The target is a tail protein from a viral metagenome.

Target sequence: MATYQIGETVICSITVKDSDGALQNAATSMNVAISRYFPAASIIVAGTTAMTGGGSAGAYSYDFASAGNIAGKYRITYTAVDGTRTTIQDDEFELD

Starting nanobody, numbered sequentially along the chain: EVQLVESGGGLVQAGGSLRLSCVASGIELSDNIFAWYRQPPGNERDWVATILVDGASYADSVKGRFTVSRDNAKNTLYLQMNSLEPEDTATYYCWDVVLHIWGQGTLVTVSS

Modelled complex:
Amino acid sequence: MATYQIGETVICSITVKDSDGALQNAATSMNVAISRYFPAASIIVAGTTAMTGGGSAGAYSYDFASAGNIAGKYRITYTAVDGTRTTIQDDEFELD
Amino acid sequence: EVQLVESGGGLVQAGGSLRLSCVASGIELSDNIFAWYRQPPGNERDWVATILVDGASYADSVKGRFTVSRDNAKNTLYLQMNSLEPEDTATYYCWDVVLHIWGQGTLVTVSS
């Protein structure tokens, strides 16, 4: 789990691949949510937030400006939609 | 505090329909991603559907029969289950994908 100081930009990134492991773009959408789960549950970045990227490289990112948030443990939730297929993946970070 | 409460389970004959509800408190539905899971008796919890802001995805076993929807004014998610089969018998749970919060579950029994 990476640790950042409050005020830093947390770069949220993910690579989308097909079933053969080749890089591909999410065909329909690529969204991110950020939540704090400690000390108390809260949605920080709404799950409707679109990520930047999706060219031929399958790479997506979202820059999270952490200023104004409290110290704690945070979850990044990535949601990729490719036609009828949805893939959800989590990552975590800590703010000090 | 964030809570999810399912309701609407019960006994239904094969071929019938049932609508489950999941009422959220402490969070706005419009800001979040939710899913329905089910646990058949004696089995593992299985994914049923994911509720996105602009759409939904479904497990192959329920596609065409089950539909998810939301009512943001009532902070409520729905699972409409049509053409029910005995294999759909399970406890149904709603799940907050972002916060990792489960509801208590509601039992659906489909009789032949």
């Amino acid at each position: 789990m990476a640790t950042y100081q409050i005020g830093e930009t947390v770069i949220c990134s993910i690579t989308v691949k097909d079933s053969d492991g080749a890089l591909q773009n999410a065909a329909t959408s690529m969204n991110v949510a950020i939540s704090r789960y400690f000390p108390a549950a809260s949605i920080i970045v709404a799950g409707t937030t679109a990520m930047t990227g999706g060219g031929s490289a399958g790479a997506y990112s979202y820059d999270f400006a952490s200023a104004g948030n409290i110290a704690g443990k945070y979850r990044i939730t990535y949601t990729a939609v490719d036609g009828t297929r949805t893939t959800i993946q989590d990552d975590e970070f800590e703010l000090d | 505090e964030v809570q999810l409460v399912e309701s609407g389970g019960g006994l239904v004959q094969a071929g019938g329909s049932l609508r489950l509800s999941c009422v959220a408190s402490g969070i706005e539905l419009s800001d979040n991603i939710f899913a329905w899971y089910r646990q058949p008796p004696g089995n593992e919890r299985d994914w049923v559907a994911t509720i996105l802001v602009d759409g939904a995805s479904y497990a192959d076993s329920v596609k065409g029969r089950f539909t998810v929807s939301r009512d943001n004014a009532k902070n409520t998610l729905y699972l409409q289950m049509n053409s029910l089969e005995p294999e759909d018998t399970a406890t149904y749970y709603c799940w907050d994908v972002v916060l990792h919060i489960w509801g208590q579950g509601t039992l659906v029994t489909v009789s032949s």

All structures and outcomes here are computational predictions of the binding interface, not measurements.

## Trial 1: L99S

With L99S, affinity for the target is predicted to fall sharply. In the starting design, Leu99 of the binder's CDR3 loop rests against target Ala41, Ser42 and Ile43, whereas the serine variant yields no reliable complex. A small polar side chain presumably cannot replace leucine's nonpolar surface. The starting design remains the template, the best design so far and the basis of the next trial.

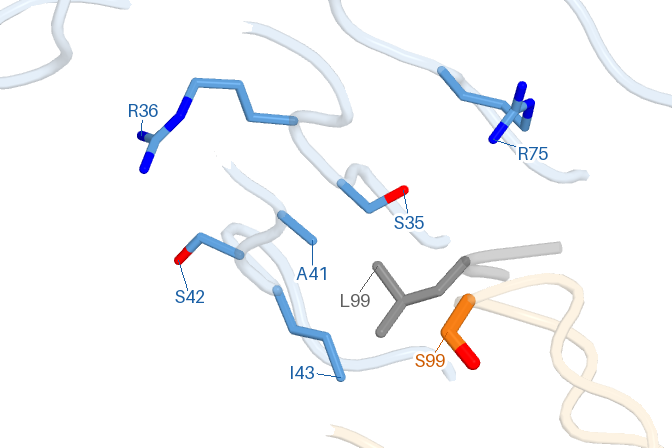
L99S beside target Ser35, Arg36, Ala41, Ser42, Ile43 and Arg75, with the old side chain gray, the new one orange and target residues blue. Only one of the repeated predictions is pictured each time, with dashes for its possible hydrogen bonds; some don't hold up in repeat predictions, and the text doesn't count them.

## Trial 2: L52I

When L52I is applied, binding is expected to remain about the same. Leu52 in the binder's CDR2 only grazes target Thr79, Val81 and Thr86. Isoleucine, equal in size but differently branched, settles against Val81, apparently too small a change to matter alone. The template is unchanged.

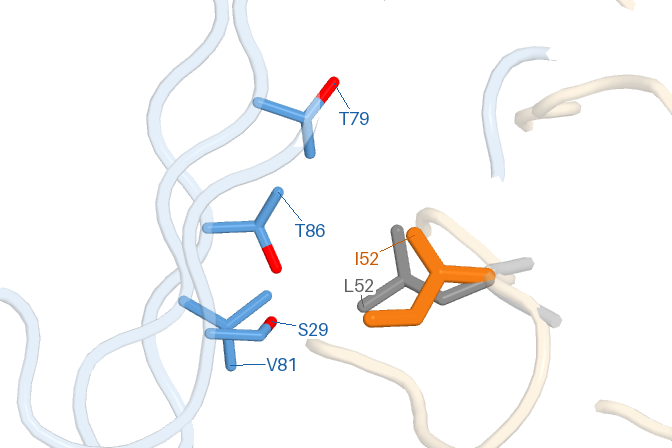
L52I with target Ser29, Thr79, Val81 and Thr86.

## Trial 3: D31P/L52F/L99F

According to the prediction, D31P/L52F/L99F makes the binder far worse at holding the target. In the template, Asp31 of CDR1 lies against target Ala46 and shares a backbone hydrogen bond with target Gly47. Proline could distort that backbone, and the phenylalanines could crowd their sites. No dependable pose emerges to separate these effects, and the set is dropped.

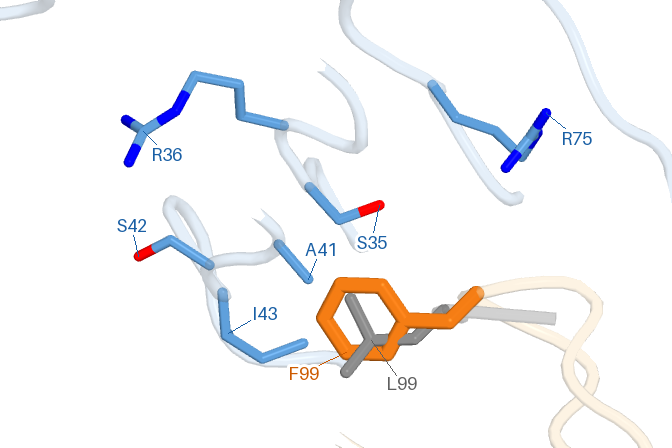
L99F with target Ser35, Arg36, Ala41, Ser42, Ile43 and Arg75.

## Trial 4: I27T/L99F

Given I27T/L99F, predicted binding drops steeply. Binder Ile27 and Leu99 both meet target Ile43 in the template, but the variant cannot be placed with confidence. A more polar threonine and a bulkier ring may each disturb this hydrophobic cluster. Neither is kept.

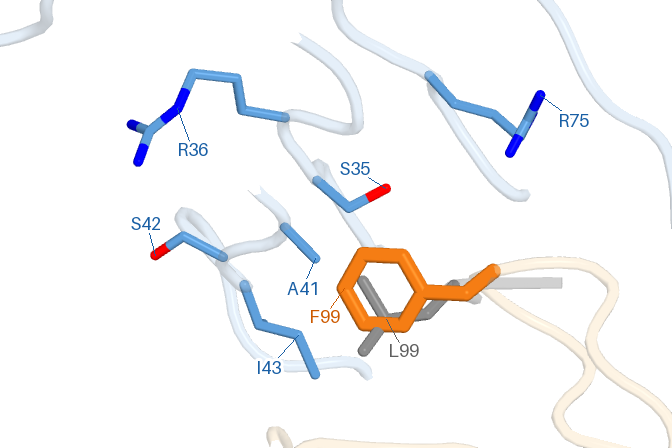
L99F near target Ala41, Ser42 and Ile43.

## Trial 5: D31A/V98E

Relative to the template, D31A/V98E is predicted to bind far worse. Binder Val98 sits among target Ala33, Ile43 and Thr77, its backbone hydrogen-bonded to target Ser35. The variant has no convincing bound arrangement and is discarded. Burying a charge in this largely nonpolar site is a plausible cause, although D31A may contribute.

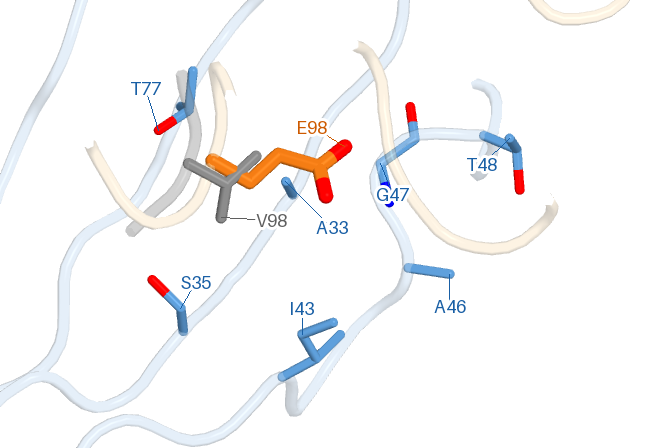
V98E with target Ala33, Ser35, Ile43 and Thr77.

## Trial 6: I33S/H100Y

With I33S/H100Y, affinity is expected to decrease greatly. In the template, binder Ile33 contacts target Thr79, while binder His100 leans on target Arg75 and hydrogen-bonds to target Asp90. Serine removes nonpolar surface, and tyrosine may be too long to preserve the hydrogen bond. Without a reliable pose, neither explanation can be checked, and the template stands.

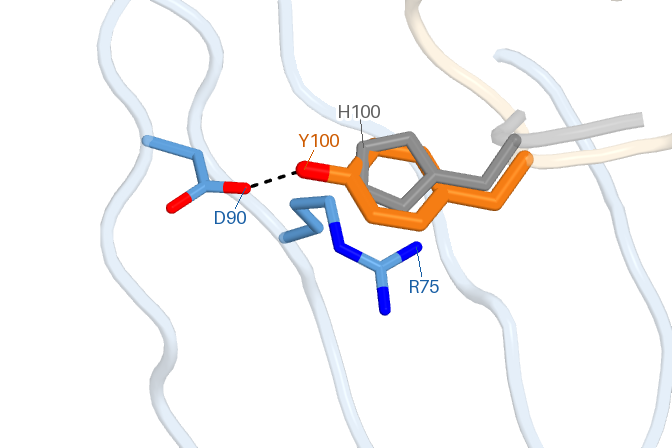
H100Y with target Arg75 and Asp90.

## Trial 7: V53L/V97I/L99I

When V53L/V97I/L99I is applied, binding is expected to weaken. Binder positions 53 and 97 keep their respective contacts with target Thr48 and Ile88. Binder Ile99 still reaches target Ile43 but loses Ala41 and Ser42, suggesting that leucine's shape matters as well as its hydrophobicity. The other mutations may share the cost, and none is retained.

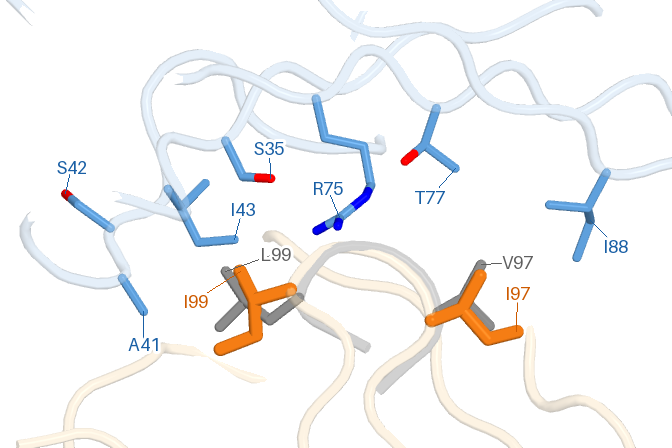
V97I/L99I with target Ala41, Ser42, Ile43 and Ile88.

## Trial 8: S57N

According to the prediction, S57N leaves the binder no better or worse at holding the target. Binder Ser57 skims target Thr84 and Thr86. Asparagine lies against Thr84 and hydrogen-bonds to its backbone and to Thr86. These bonds may merely replace ones made with water, and the mutation is not adopted.

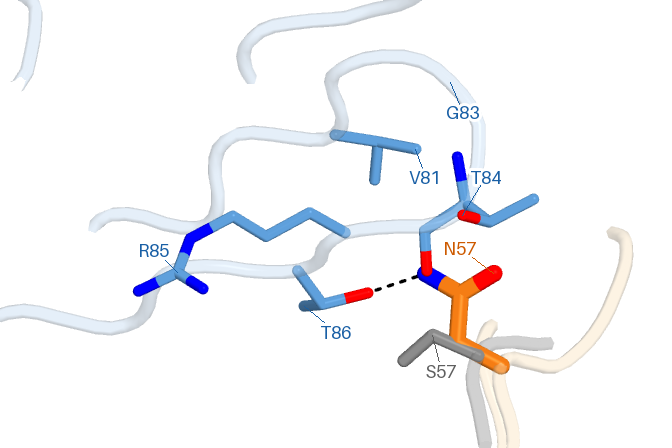
S57N with target Val81, Gly83, Thr84, Arg85 and Thr86.

## Trial 9: S30H/I33S/T50L

Given S30H/I33S/T50L, computed binding stays level. Binder position 30 remains marginal to target Thr48, Ser33 gives up the contact with target Thr79, and Leu50 gains a hold on target Thr86 and Ile88. Loss and gain may cancel. That I33S is tolerated here points toward H100Y as the larger problem in trial 6, without isolating it. The template is unchanged.

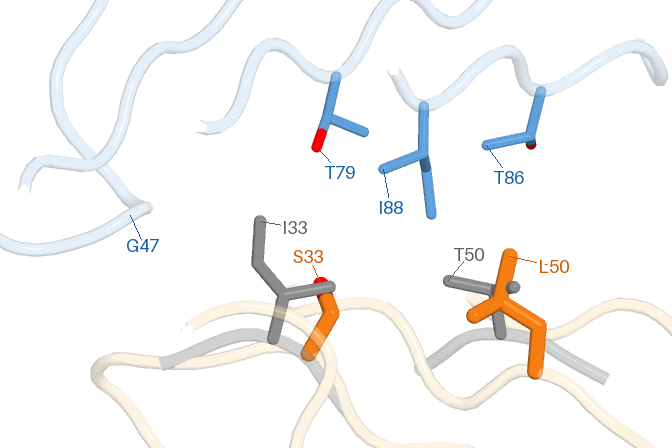
I33S/T50L with target Gly47, Thr79, Thr86 and Ile88.

## Trial 10: V53I/L99F

Relative to the template, V53I/L99F is predicted to bind much worse. Binder Val53 normally meets target Thr48, and Leu99 spans target Ala41 to Ile43, but this variant has no trustworthy pose and is dropped. Every variant containing L99F has fared this way, which suggests that the ring fits poorly, although it has not been tested alone.

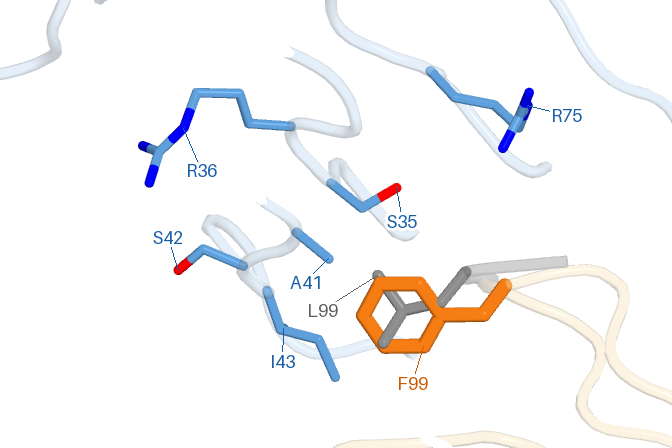
L99F beside target Ala41, Ser42 and Ile43.

## Trial 11: L52I/S57T/V98I

With L52I/S57T/V98I, affinity is predicted to increase. Binder Ile52 again meets target Val81, while Thr57 lies along target Thr84, Arg85 and Thr86 and hydrogen-bonds to Thr86. Binder Ile98 preserves valine's contacts, including the backbone bond, and binder Asn32 now reaches target Ile43.

S57T and V98I each add a carbon while keeping the side chain's character, which may fill space without crowding. L52I was neutral alone, so the gain likely involves the other mutations or the combination. This variant becomes the template.

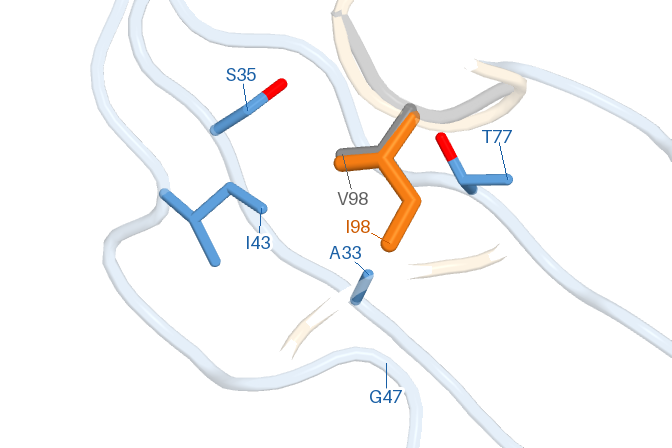
V98I with target Ala33, Ser35, Ile43, Gly47 and Thr77.

## Trial 12: I33H/G55T

When I33H/G55T is applied, binding is expected to strengthen. Binder His33 trades isoleucine's contact with target Thr79 for a place against target Gly47 and a hydrogen bond to its backbone. Binder Thr55 reaches target Val81, where glycine made no lasting contact. Binder Ile52 extends onto target Thr79, Thr86 and Ile88. In exchange, binder Ile27 and Asn32 release target Ile43, and binder Thr57 eases off target Thr84.

The exposed backbone of a glycine plausibly suits histidine's polar ring, while threonine offers a methyl group to valine. Their separate contributions are unknown, and both enter the template.

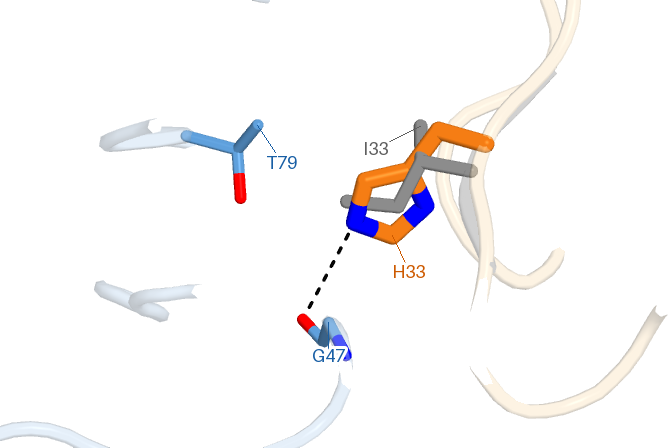
I33H with target Gly47 and Thr79.

## Trial 13: T50V/T57N/I98Q

According to the prediction, T50V/T57N/I98Q makes the binder far worse at holding the target. Binder position 50 still only brushes target Ile88. Binder Asn57 contacts target Thr84 and hydrogen-bonds to Thr86, both of which the template's threonine now just skims. Binder Gln98 keeps target Ala33, Thr77 and the bond to Ser35 but loses Ile43, which binder Asn32 regains.

Asn57 was harmless in trial 8, so a polar group at position 98 is the likeliest cause, echoing trial 5, though it is not isolated. The set is rejected.

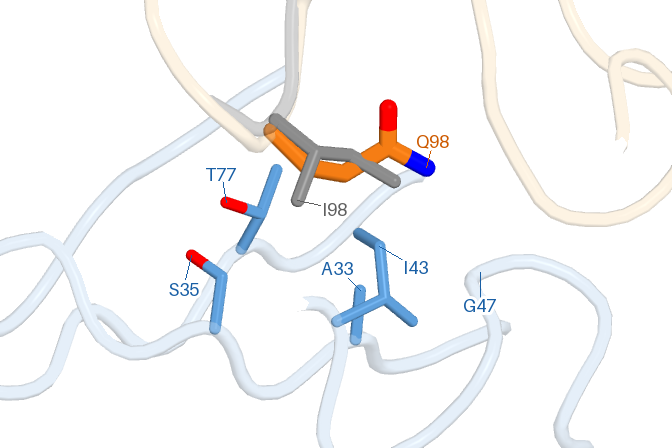
I98Q with target Ala33, Ser35, Ile43, Gly47 and Thr77.

## Trial 14: D54N

Given D54N, predicted binding holds steady. Neither aspartate nor asparagine at binder position 54 engages the target consistently, so removing the charge appears to matter little. The template keeps Asp54.

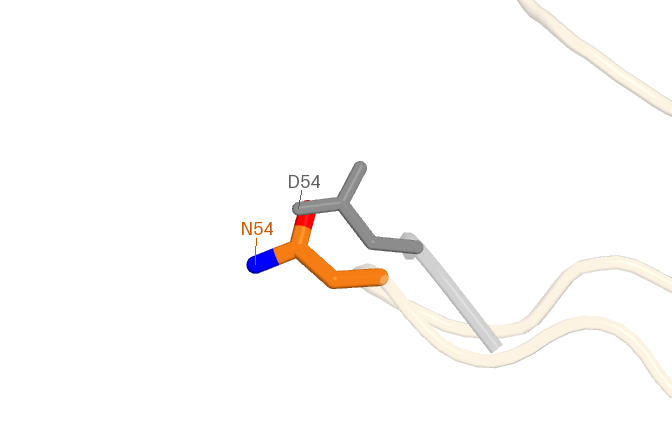
D54N, with no target residue near enough to be drawn.

## Trial 15: N32S

Relative to the template, N32S is predicted to bind better. Binder Ser32, like the asparagine before it, scarcely reaches target Ile43. Binder Asp31 gains contact with Ile43 as binder Ile98 loses it, and binder Leu99 leaves target Ala41. These shifts do not clearly explain the gain, though a smaller side chain may let CDR1 settle differently. N32S joins the template.

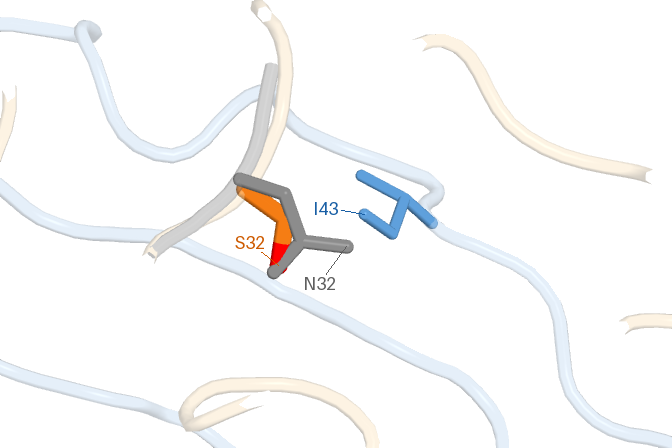
N32S with target Ile43.

## Trial 16: I52P/T55S

With I52P/T55S, affinity is expected to decrease. Binder Pro52 retains target Thr79 but loses Val81 and Thr86, and binder Ser55 also lets go of Val81. Binder Val2 parts from target Ala41. A new hydrogen bond from binder His33 to target Thr79 and a contact between binder Thr57 and target Arg85 apparently do not compensate. Uncovering Val81 is a likely cost, and proline may also constrain CDR2. Neither mutation is kept.

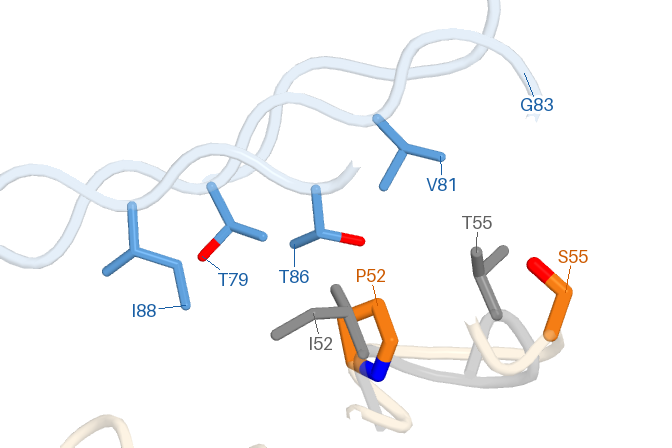
I52P/T55S with target Thr79, Val81, Gly83, Thr86 and Ile88.

## Trial 17: T57I

When T57I is applied, modelled binding remains essentially unchanged. Binder Ile57 rests on target Thr86, where threonine made only glancing contact with Thr84 and Thr86. Together with S57N, this suggests a peripheral site that accepts polar and nonpolar side chains alike. The template keeps Thr57.

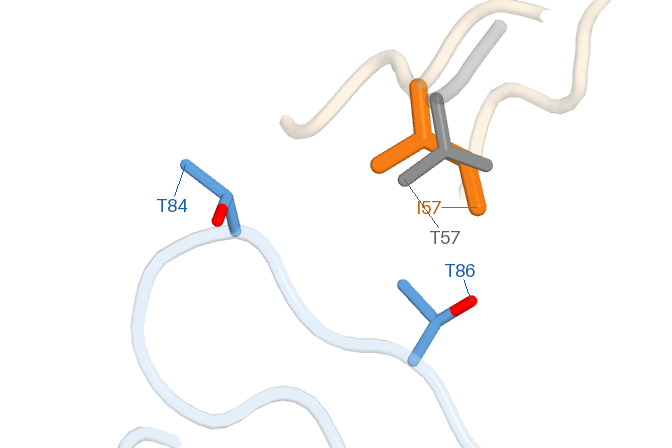
T57I with target Thr84 and Thr86.

## Final design

The best design is the template from trial 15, carrying N32S/I33H/L52I/G55T/S57T/V98I. It is predicted to bind far better than the starting nanobody, and its interface is modelled with confidence.

Final sequence: EVQLVESGGGLVQAGGSLRLSCVASGIELSDSHFAWYRQPPGNERDWVATIIVDTATYADSVKGRFTVSRDNAKNTLYLQMNSLEPEDTATYYCWDVILHIWGQGTLVTVSS

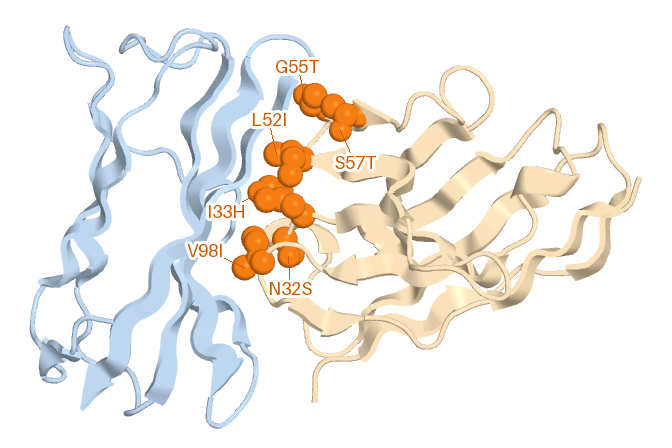
The final complex, with the target pale blue, the binder pale orange and side chains that differ from the start as orange spheres.

## What the predictions favor

The predictions favor an aliphatic CDR3 laid across the target's strands. Binder Val97 covers target Ile88, Ile98 meets target Ala33 and Thr77 with a backbone bond to Ser35, and Leu99 covers target Ser42 and Ile43. Beside them, binder His100 supplies a polar partner for target Arg75 and Asp90, and framework Val2 touches target Ala41.

In CDR1, they favor hydrogen bonds to the backbone of target Gly47, made by His33 and the backbone of Asp31, with a small serine between them. In CDR2, they favor the branched side chains of Ile52 and Thr55 around target Val81. Binder positions 54 and 57 appear tolerant, and extra contacts at 57 bring no predicted gain alone.

The clearest change to avoid is serine at binder position 99. Evidence from combined mutations also argues against phenylalanine or isoleucine there, charged or polar side chains at 98, tyrosine at 100, and shrinking positions 52 and 55 together.